The target is a Nif11 domain/cupin domain protein from Peptoniphilaceae, possibly just one domain of it, and the starting design is a 126-residue nanobody.

Target sequence: MDKLYNIFKNIRFSSEDEIEEKIYEDDGIKVIRTMSLDQVTGFYDQDELEIVFLLKGKAQIEYEDGRRLDLGEGDSLVIRPHEIHRVSWQEEAVWLCIFRK

Starting nanobody: QVQLVESGGGLVQAGGSLRLSCAVSGRTVDIKGAGWFRQAPGKEREFVATILYLKPYKLYADSVKGRFTISRDTAKNMVFLQMNSLKIEDTALYYCAVSLRGAGLRGWVEEYYDYWGQGTQVTVSS

Folding the sequences together gives this model.
Amino acid sequence: MDKLYNIFKNIRFSSEDEIEEKIYEDDGIKVIRTMSLDQVTGFYDQDELEIVFLLKGKAQIEYEDGRRLDLGEGDSLVIRPHEIHRVSWQEEAVWLCIFRK
Amino acid sequence: QVQLVESGGGLVQAGGSLRLSCAVSGRTVDIKGAGWFRQAPGKEREFVATILYLKPYKLYADSVKGRFTISRDTAKNMVFLQMNSLKIEDTALYYCAVSLRGAGLRGWVEEYYDYWGQGTQVTVSS
Repeated sequence: MDKLYNIFKNIRFSSEDEIEEKIYEDDGIKVIRTMSLDQVTGFYDQDELEIVFLLKGKAQIEYEDGRRLDLGEGDSLVIRPHEIHRVSWQEEAVWLCIFRK
Repeated sequence: QVQLVESGGGLVQAGGSLRLSCAVSGRTVDIKGAGWFRQAPGKEREFVATILYLKPYKLYADSVKGRFTISRDTAKNMVFLQMNSLKIEDTALYYCAVSLRGAGLRGWVEEYYDYWGQGTQVTVSS
């Protein structure tokens, strides 16, 4: 009952790095809020299935083969294990990231 | 405030395997990521691999991709580098490092890491 969380409250950005907050974690799932001013990420690999929602702002996901997806508010996608990807640009983005092992 | 101790290095024949360990102690609650770097004689230290703690993303140098695997044990504050199919050119002093910074946007850059170990030697013979 005292675990109420509002993903749109206390939004803040840093010019130095993305801001990440753990919303929830147990043995099966991890839920993260990510707040990104304009950062570009590297091409990361992962063992986990990830479901991402872009809740505010704009962003572009780029895959290792050069495919690009533009995301706006309310868009979501599934990143499968070992789908190497990056955020190639973003503008004051608020992400909900869900990882499943 | 954070100390890192690498172990598991040694002499191995080409084609063999080694597993490096990095024990992390001190104020570990603020650590956001870990990486491995290496320095061969006469060369600059180079990036090998990184793992982010919160979003469990991994990054590898092209020269080791497919052969090396970074992992961690959260309960024991350990970081590992499994090195398979070792080549003579993998001979180097291997350092682990940790970062207190966020998403690891620059996990391949040494300046992103705040604490470093002393290194463990890996020597690959023919």

Residues are numbered sequentially along each chain, without an antibody numbering scheme. All structures and outcomes here are model predictions, untested by experiment.

The nanobody sits mainly on its CDR2. Leu54, Lys55, Pro56 and Tyr57 lie across the target's strands, where hydrophobic Ile32 and Phe99 mix with acidic Glu20 and Glu50. The nanobody's Lys58 and Leu59 follow the target loop from Phe43 to Asp47, while its CDR3 reaches target Asp17, Glu18, Gln39 and Thr41. Each mutant is built from the best design so far, called the parent sequence.

## Mutant 1: positions 57 and 58

This mutant has asparagine in place of Tyr57 and glycine in place of Lys58. The tyrosine touches target Tyr44, Gln46 and Phe99 and hydrogen-bonds to Glu50. The lysine pairs backbones with target Asp45 and forms a salt bridge with Asp47.

Given these substitutions, the mutant is expected to bind far more weakly than the parent sequence. It has no reliable modelled placement. Losing both a ring and a charge pair plausibly removes too much support.

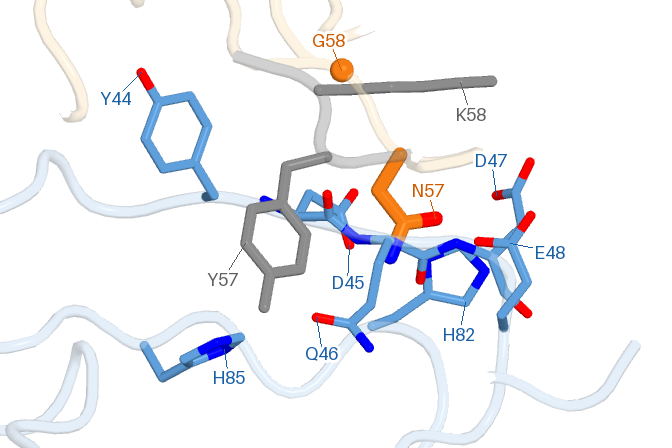
Asparagine 57 and glycine 58, overlaid on the parent's pose near target Tyr44, Asp45 and Asp47, with old side chains gray, new ones orange and target residues blue. The close-ups each come from a single predicted structure, whose polar contacts are dashed; the discussion ignores those that don't recur across predictions.

## Mutant 2: positions 102 and 106

CDR3 takes aspartate in place of Gly102, which grazes target Asp17, Glu18 and Glu20, and lysine in place of Arg106, which has no lasting target contact.

The pair is predicted to stabilize the complex and becomes the parent sequence. Asp102 rests against target Asp17 and hydrogen-bonds to the Glu18 backbone, perhaps offsetting the like charges around it. Lys106 makes no persistent contact, and neither substitution can be credited alone.

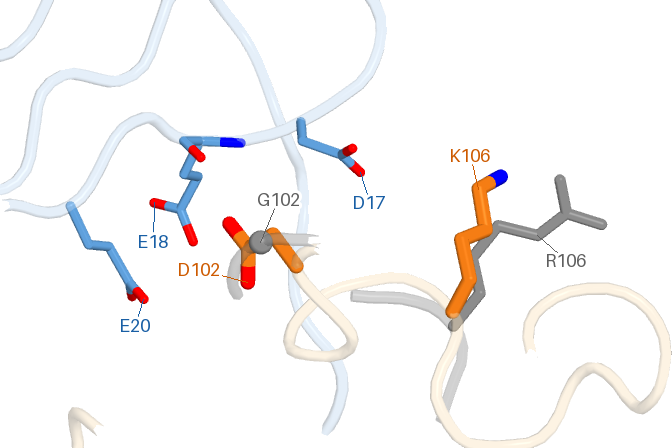
Aspartate 102 and lysine 106, with target Asp17, Glu18 and Glu20.

## Mutant 3: positions 57 and 104

Proline goes in place of Tyr57, the ring against target Tyr44 and Phe99, and glutamate in place of Gly104, which only brushes Tyr44.

Affinity is estimated to be far below that of the parent sequence, and no dependable pose emerges. Proline may distort CDR2, and glutamate brings another negative charge toward an acidic surface.

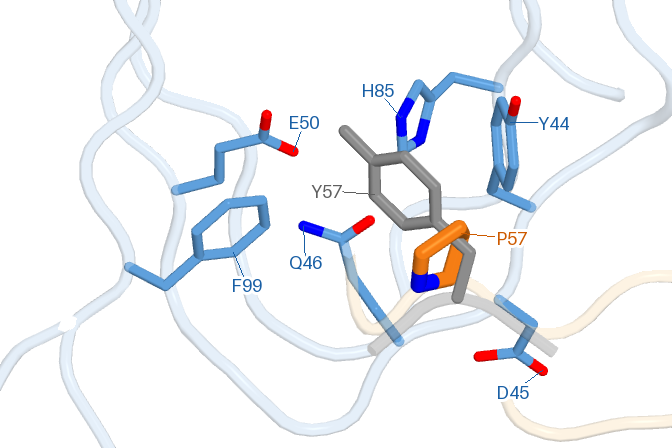
Proline 57, with target Tyr44, Gln46, Glu50 and Phe99.

## Mutant 4: position 107

The only substitution is alanine in place of Gly107, which has no sustained contact with the target.

Predicted binding surpasses that of the parent sequence, so Ala107 is carried forward. It stays clear of the target too, though the nanobody's Leu52 now meets target Tyr44 and its Leu105 leaves Glu18. The contacts offer no clear explanation; alanine may make CDR3 less floppy.

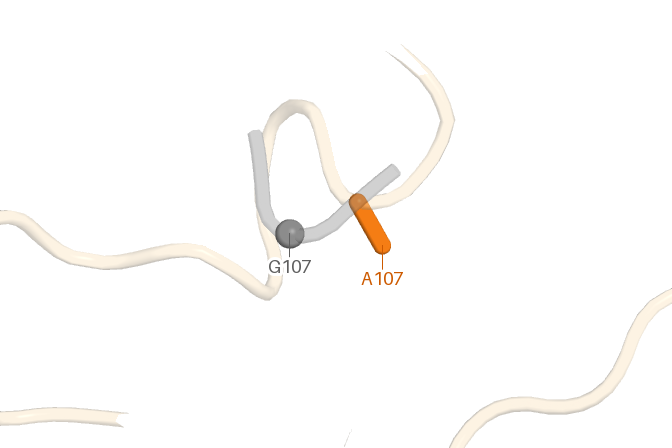
Alanine 107, with no target residue near enough to draw.

## Mutant 5: positions 54 and 59

Here we have phenylalanine in place of Leu54 and aspartate in place of Leu59. Leu54 nestles against target Glu20, Lys22 and Ile32, its backbone bonded to Lys30. Leu59 covers target Gly42, Phe43 and Tyr44.

With both present, modelled binding appears greatly diminished, and the nanobody's position becomes uncertain. The ring may be too bulky, or the carboxylate may suit its aromatic neighbours poorly.

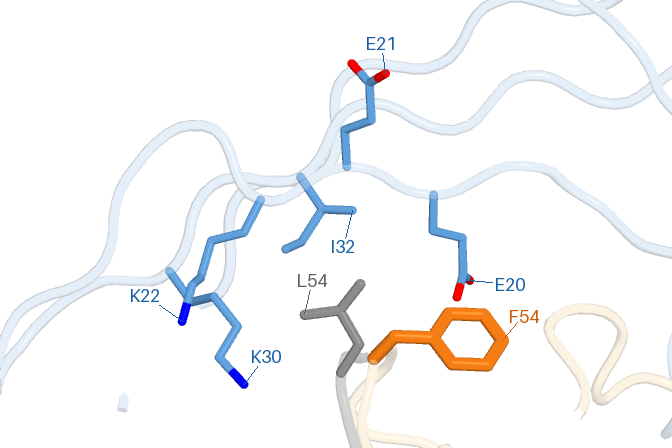
Phenylalanine 54, overlaid on the parent's pose near target Glu20, Lys22 and Ile32.

## Mutant 6: positions 102 and 105

Glycine goes in place of both Asp102, which leans on target Asp17, and Leu105, which touches target Gln39 and Thr41.

The mutant is expected to bind less well than the parent sequence. Both glycines merely skim the target, and the nanobody's Gly104 loses a backbone hydrogen bond to target Gly42. A loop with fewer side chains probably has less grip and more flexibility.

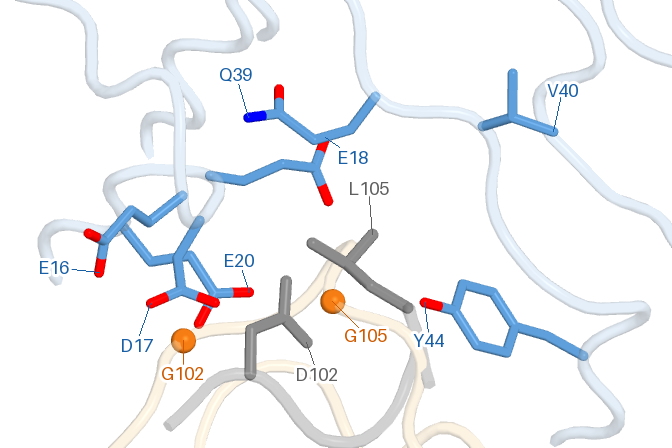
Glycines 102 and 105, with target Asp17, Glu18, Glu20 and Gln39.

## Mutant 7: positions 53 and 57

This mutant carries methionine in place of Tyr53, which lightly touches target Lys30, and leucine in place of Tyr57, the partner of target Glu50 and Phe99.

The complex is predicted to be about as stable as before, and the parent sequence stays. Met53 remains peripheral. Leu57 gives up the Glu50 hydrogen bond but still reaches target Tyr44, Gln46 and Phe99, suggesting that hydrophobic coverage matters more here than the hydroxyl.

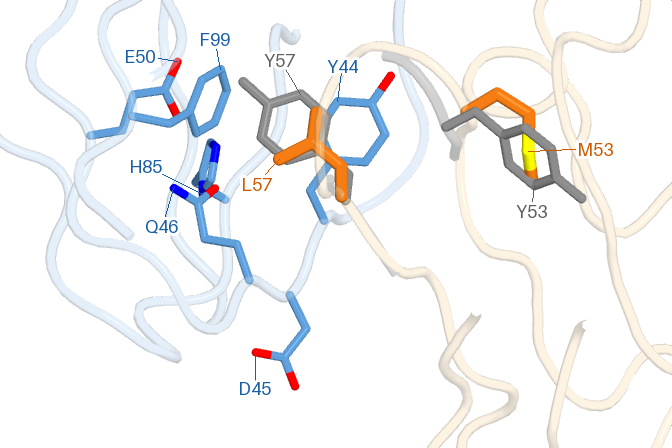
Leucine 57 and methionine 53, with target Tyr44, Gln46, Glu50 and Phe99.

## Mutant 8: positions 55 and 105

Leucine goes in place of Lys55, and serine in place of Leu105, the neighbour of target Gln39 and Thr41. The lysine lies along target Ile32, Cys97 and Phe99, with a salt bridge to Glu20 and a hydrogen bond to Thr34.

Estimated affinity is lower than that of the parent sequence. Leu55 keeps the hydrophobic contacts but makes neither polar bond, while Ser105 touches target Glu18 instead of its predecessor's partners. Either loss could be responsible.

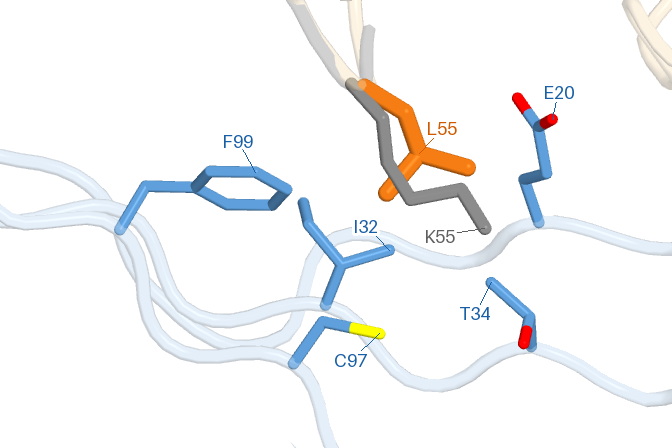
Leucine 55, with target Glu20, Ile32, Thr34, Cys97 and Phe99.

## Mutant 9: positions 54 and 105

Next come histidine in place of Leu54, beside target Lys22 and Ile32, and isoleucine in place of Leu105, beside target Gln39 and Thr41.

Predicted binding trails the parent sequence by a wide margin, with no trustworthy pose. A polar ring could fit leucine's site badly, though isoleucine's branching may also contribute.

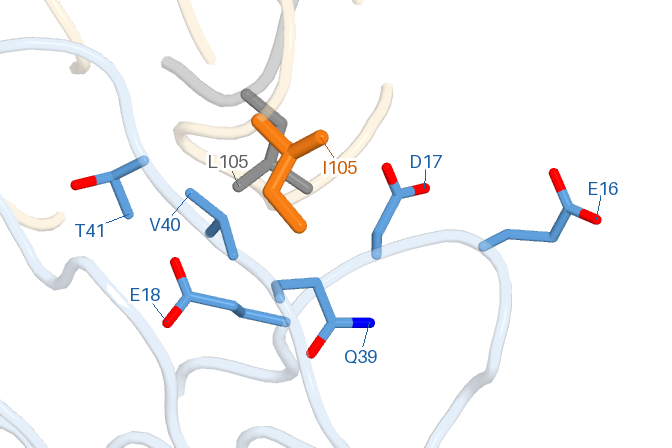
Isoleucine 105, with target Asp17, Glu18, Gln39 and Thr41.

## Mutant 10: positions 102 and 105

This mutant has glycine in place of Asp102, which sits among target Asp17, Glu18 and Glu20, and threonine in place of Leu105, which contacts target Gln39 and Thr41.

Modelled binding appears enhanced, and this becomes the parent sequence. Thr105 keeps leucine's partners, adds target Glu18, and hydrogen-bonds to Asp17 through both backbone and side chain. The nanobody's Ala103 also bonds to Asp17, and Gly102 removes a like charge. Mutant 6 differs only at position 105, so threonine clearly outperforms glycine there in the predictions, probably by fastening CDR3 to the acidic loop.

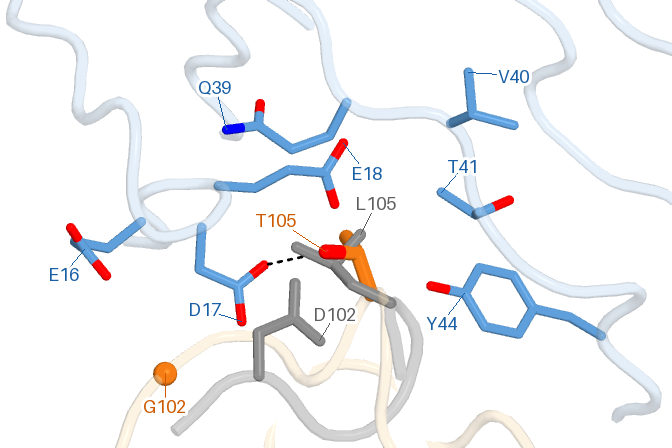
Threonine 105 and glycine 102, with target Asp17, Glu18, Gln39 and Thr41.

## Mutant 11: position 59

Asparagine goes in place of Leu59, which now rests on target Gly42 and Phe43.

Given this substitution, binding is expected to fall short of the parent sequence. Asn59 hydrogen-bonds to the Phe43 backbone, but that apparently does not repay the lost hydrophobic contact. An amide has to shed water to make such a bond, so the net gain can be small.

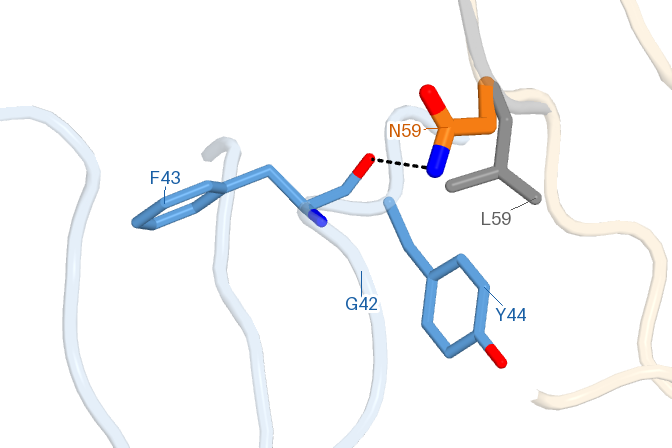
Asparagine 59, with target Gly42, Phe43 and Tyr44.

## Mutant 12: positions 54 and 56

The substitutions are glycine in place of Leu54, which covers target Glu20, Lys22 and Ile32, and isoleucine in place of Pro56, which meets target Glu48 and Phe99.

Together they are predicted to destabilize the complex severely, leaving its arrangement unresolved. Adding a glycine while removing a proline probably loosens CDR2, besides emptying leucine's site.

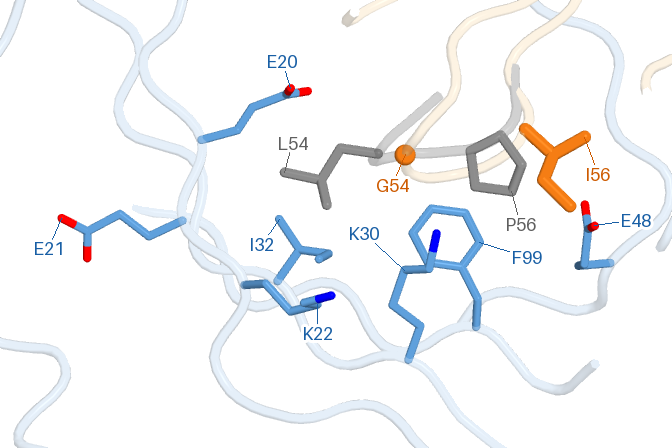
Glycine 54 and isoleucine 56, overlaid on the parent's pose near target Lys22, Ile32, Glu48 and Phe99.

## Mutant 13: positions 55 and 57

Leucine goes in place of Lys55, now salt-bridged to target Glu18 and Glu20, and arginine in place of Tyr57, which spans target Tyr44, Gln46, Glu50 and Phe99.

Affinity is estimated to be much lower than that of the parent sequence. Arg57 forms a salt bridge with target Glu50 and a hydrogen bond with Gln46 but leaves Phe99, and Leu55 again lacks lysine's polar bonds. The new charge pair apparently cannot make up for these losses.

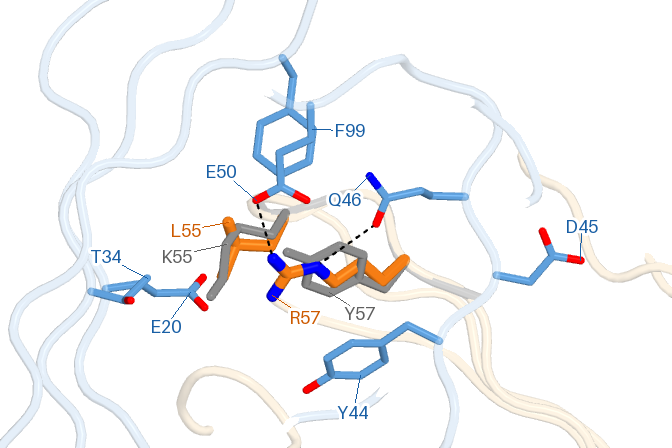
Leucine 55 and arginine 57, with target Glu20, Gln46, Glu50 and Phe99.

## Mutant 14: positions 103 and 105

CDR3 takes valine in place of Ala103 and leucine in place of Thr105. Both old residues hydrogen-bond to target Asp17, and the alanine also touches Glu18 and Glu20.

Computed binding lags behind the parent sequence. Val103 loses steady contact, and although Leu105 touches the same target residues as threonine, the hydrogen bonds from positions 103 through 105 to Asp17 disappear. That network seems worth more than added bulk.

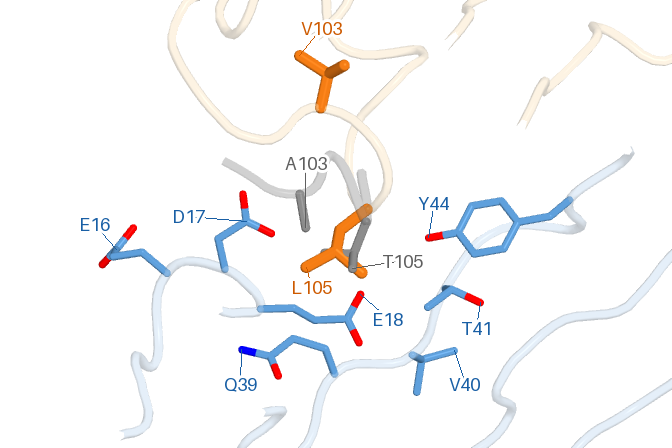
Valine 103 and leucine 105, with target Asp17, Glu18, Gln39 and Thr41.

## Mutant 15: positions 57 and 59

Histidine goes in place of both Tyr57, which reaches target Glu50 and Phe99, and Leu59, which lies on target Gly42 and Phe43.

With the two histidines, predicted binding appears sharply reduced. His57 bonds to target Gln46 but misses Glu50 and Phe99. His59 touches target Tyr44 and bonds to the Phe43 backbone, much as asparagine does. Again, polar bonds seem a poor exchange for hydrophobic contact.

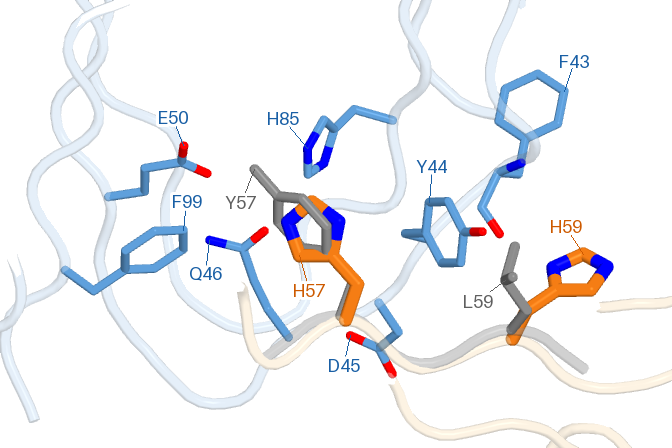
Histidines 57 and 59, with target Phe43, Tyr44, Gln46 and Phe99.

## Mutant 16: positions 54 and 57

This mutant pairs phenylalanine in place of Leu54, next to target Lys22 and Ile32, with isoleucine in place of Tyr57, next to target Glu50 and Phe99.

It is expected to fall far short of the parent sequence in binding. Phe54 keeps leucine's contacts and adds target Glu21, but Ile57 reaches only Tyr44 and Gln46, and the nanobody's Lys55 loses target Thr34 and Cys97. Compared with leucine in mutant 7, isoleucine's shape may be the problem, or the new ring may shift CDR2.

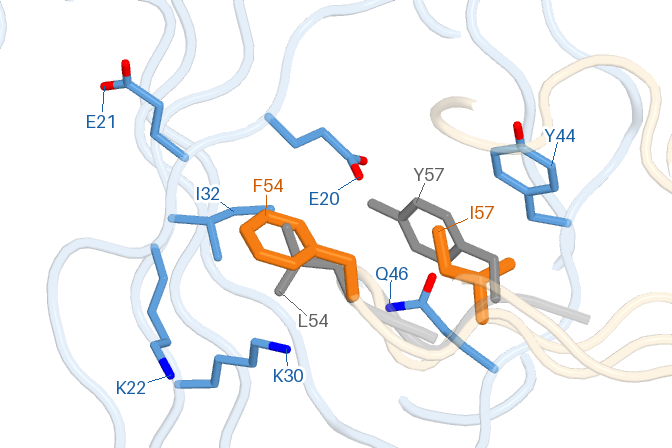
Phenylalanine 54 and isoleucine 57, with target Lys22, Ile32, Tyr44 and Gln46.

## Mutant 17: position 102

Tyrosine goes in place of Gly102, which just grazes target Asp17.

The substitution is predicted to destabilize the complex, and the parent sequence stays. Tyr102 lies against target Glu20 and bonds to its backbone, but the nanobody's Ala103 loses its contact with Glu18 and Glu20. Despite new hydrogen bonds elsewhere in CDR3, the large ring may push the loop out of its preferred fit.

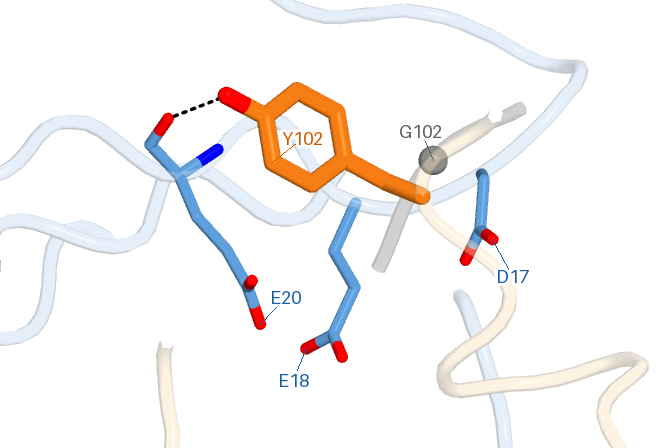
Tyrosine 102, with target Asp17, Glu18 and Glu20.

## Mutant 18: positions 57 and 112

Threonine goes in place of Tyr57, with its reach from target Tyr44 to Phe99, and asparagine in place of Tyr112, which brushes target Asp17.

Estimated affinity is far lower than that of the parent sequence. Thr57 touches target Tyr44 and bonds to the Asp45 backbone, while Asn112 makes no lasting contact. The nanobody's Lys55 swings from target Glu20 and Ile32 toward Tyr44 and Glu50, perhaps into space the tyrosine vacates.

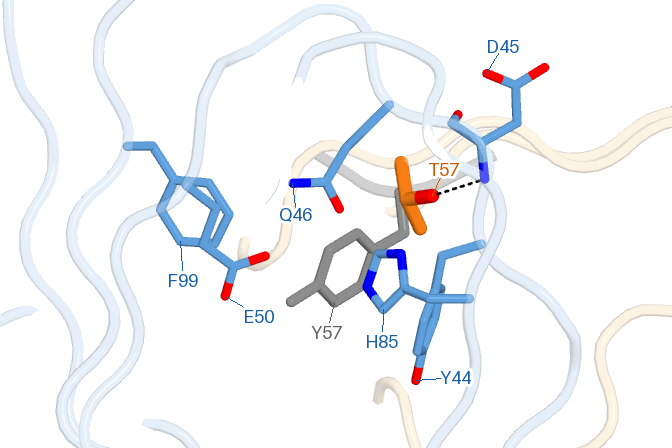
Threonine 57, with target Tyr44, Asp45, Glu50 and Phe99.

## What this target wants

The best design is mutant 10, which differs from the start by Thr105, Lys106 and Ala107. It is predicted to bind far better than the starting nanobody, with a confidently modelled interface.

Final sequence: QVQLVESGGGLVQAGGSLRLSCAVSGRTVDIKGAGWFRQAPGKEREFVATILYLKPYKLYADSVKGRFTISRDTAKNMVFLQMNSLKIEDTALYYCAVSLRGAGTKAWVEEYYDYWGQGTQVTVSS

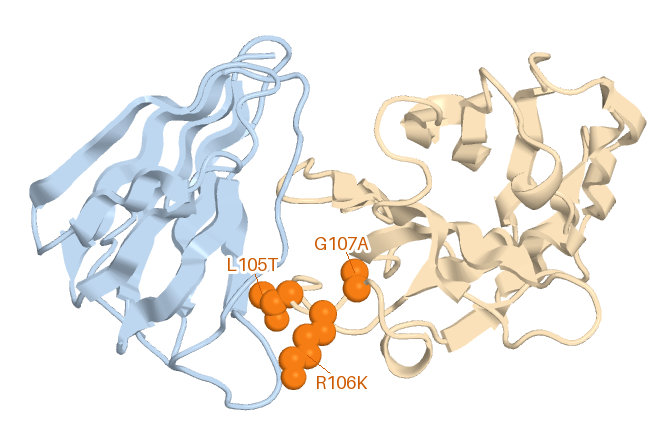
The final complex, with the target pale blue, the nanobody pale orange and side chains that differ from the start as orange spheres.

The predictions favor keeping CDR2 as the core. Position 55 suits lysine, whose long chain covers target Ile32 and Phe99 while its charge meets Glu18 and Glu20. Position 57 seems to need a hydrophobic side chain that reaches target Phe99, as tyrosine and leucine do. Position 59 prefers leucine to a polar residue. Leu54, Pro56 and Lys58 look worth retaining, although they are only ever changed alongside other residues.

In CDR3, the predictions favor a compact loop that hydrogen-bonds to target Asp17, with small residues at 102 through 104, threonine at 105 and alanine at 107. They discourage a bulky ring at 102, loosening CDR2, and trading hydrophobic contact for a lone hydrogen bond or salt bridge, even on this acidic surface.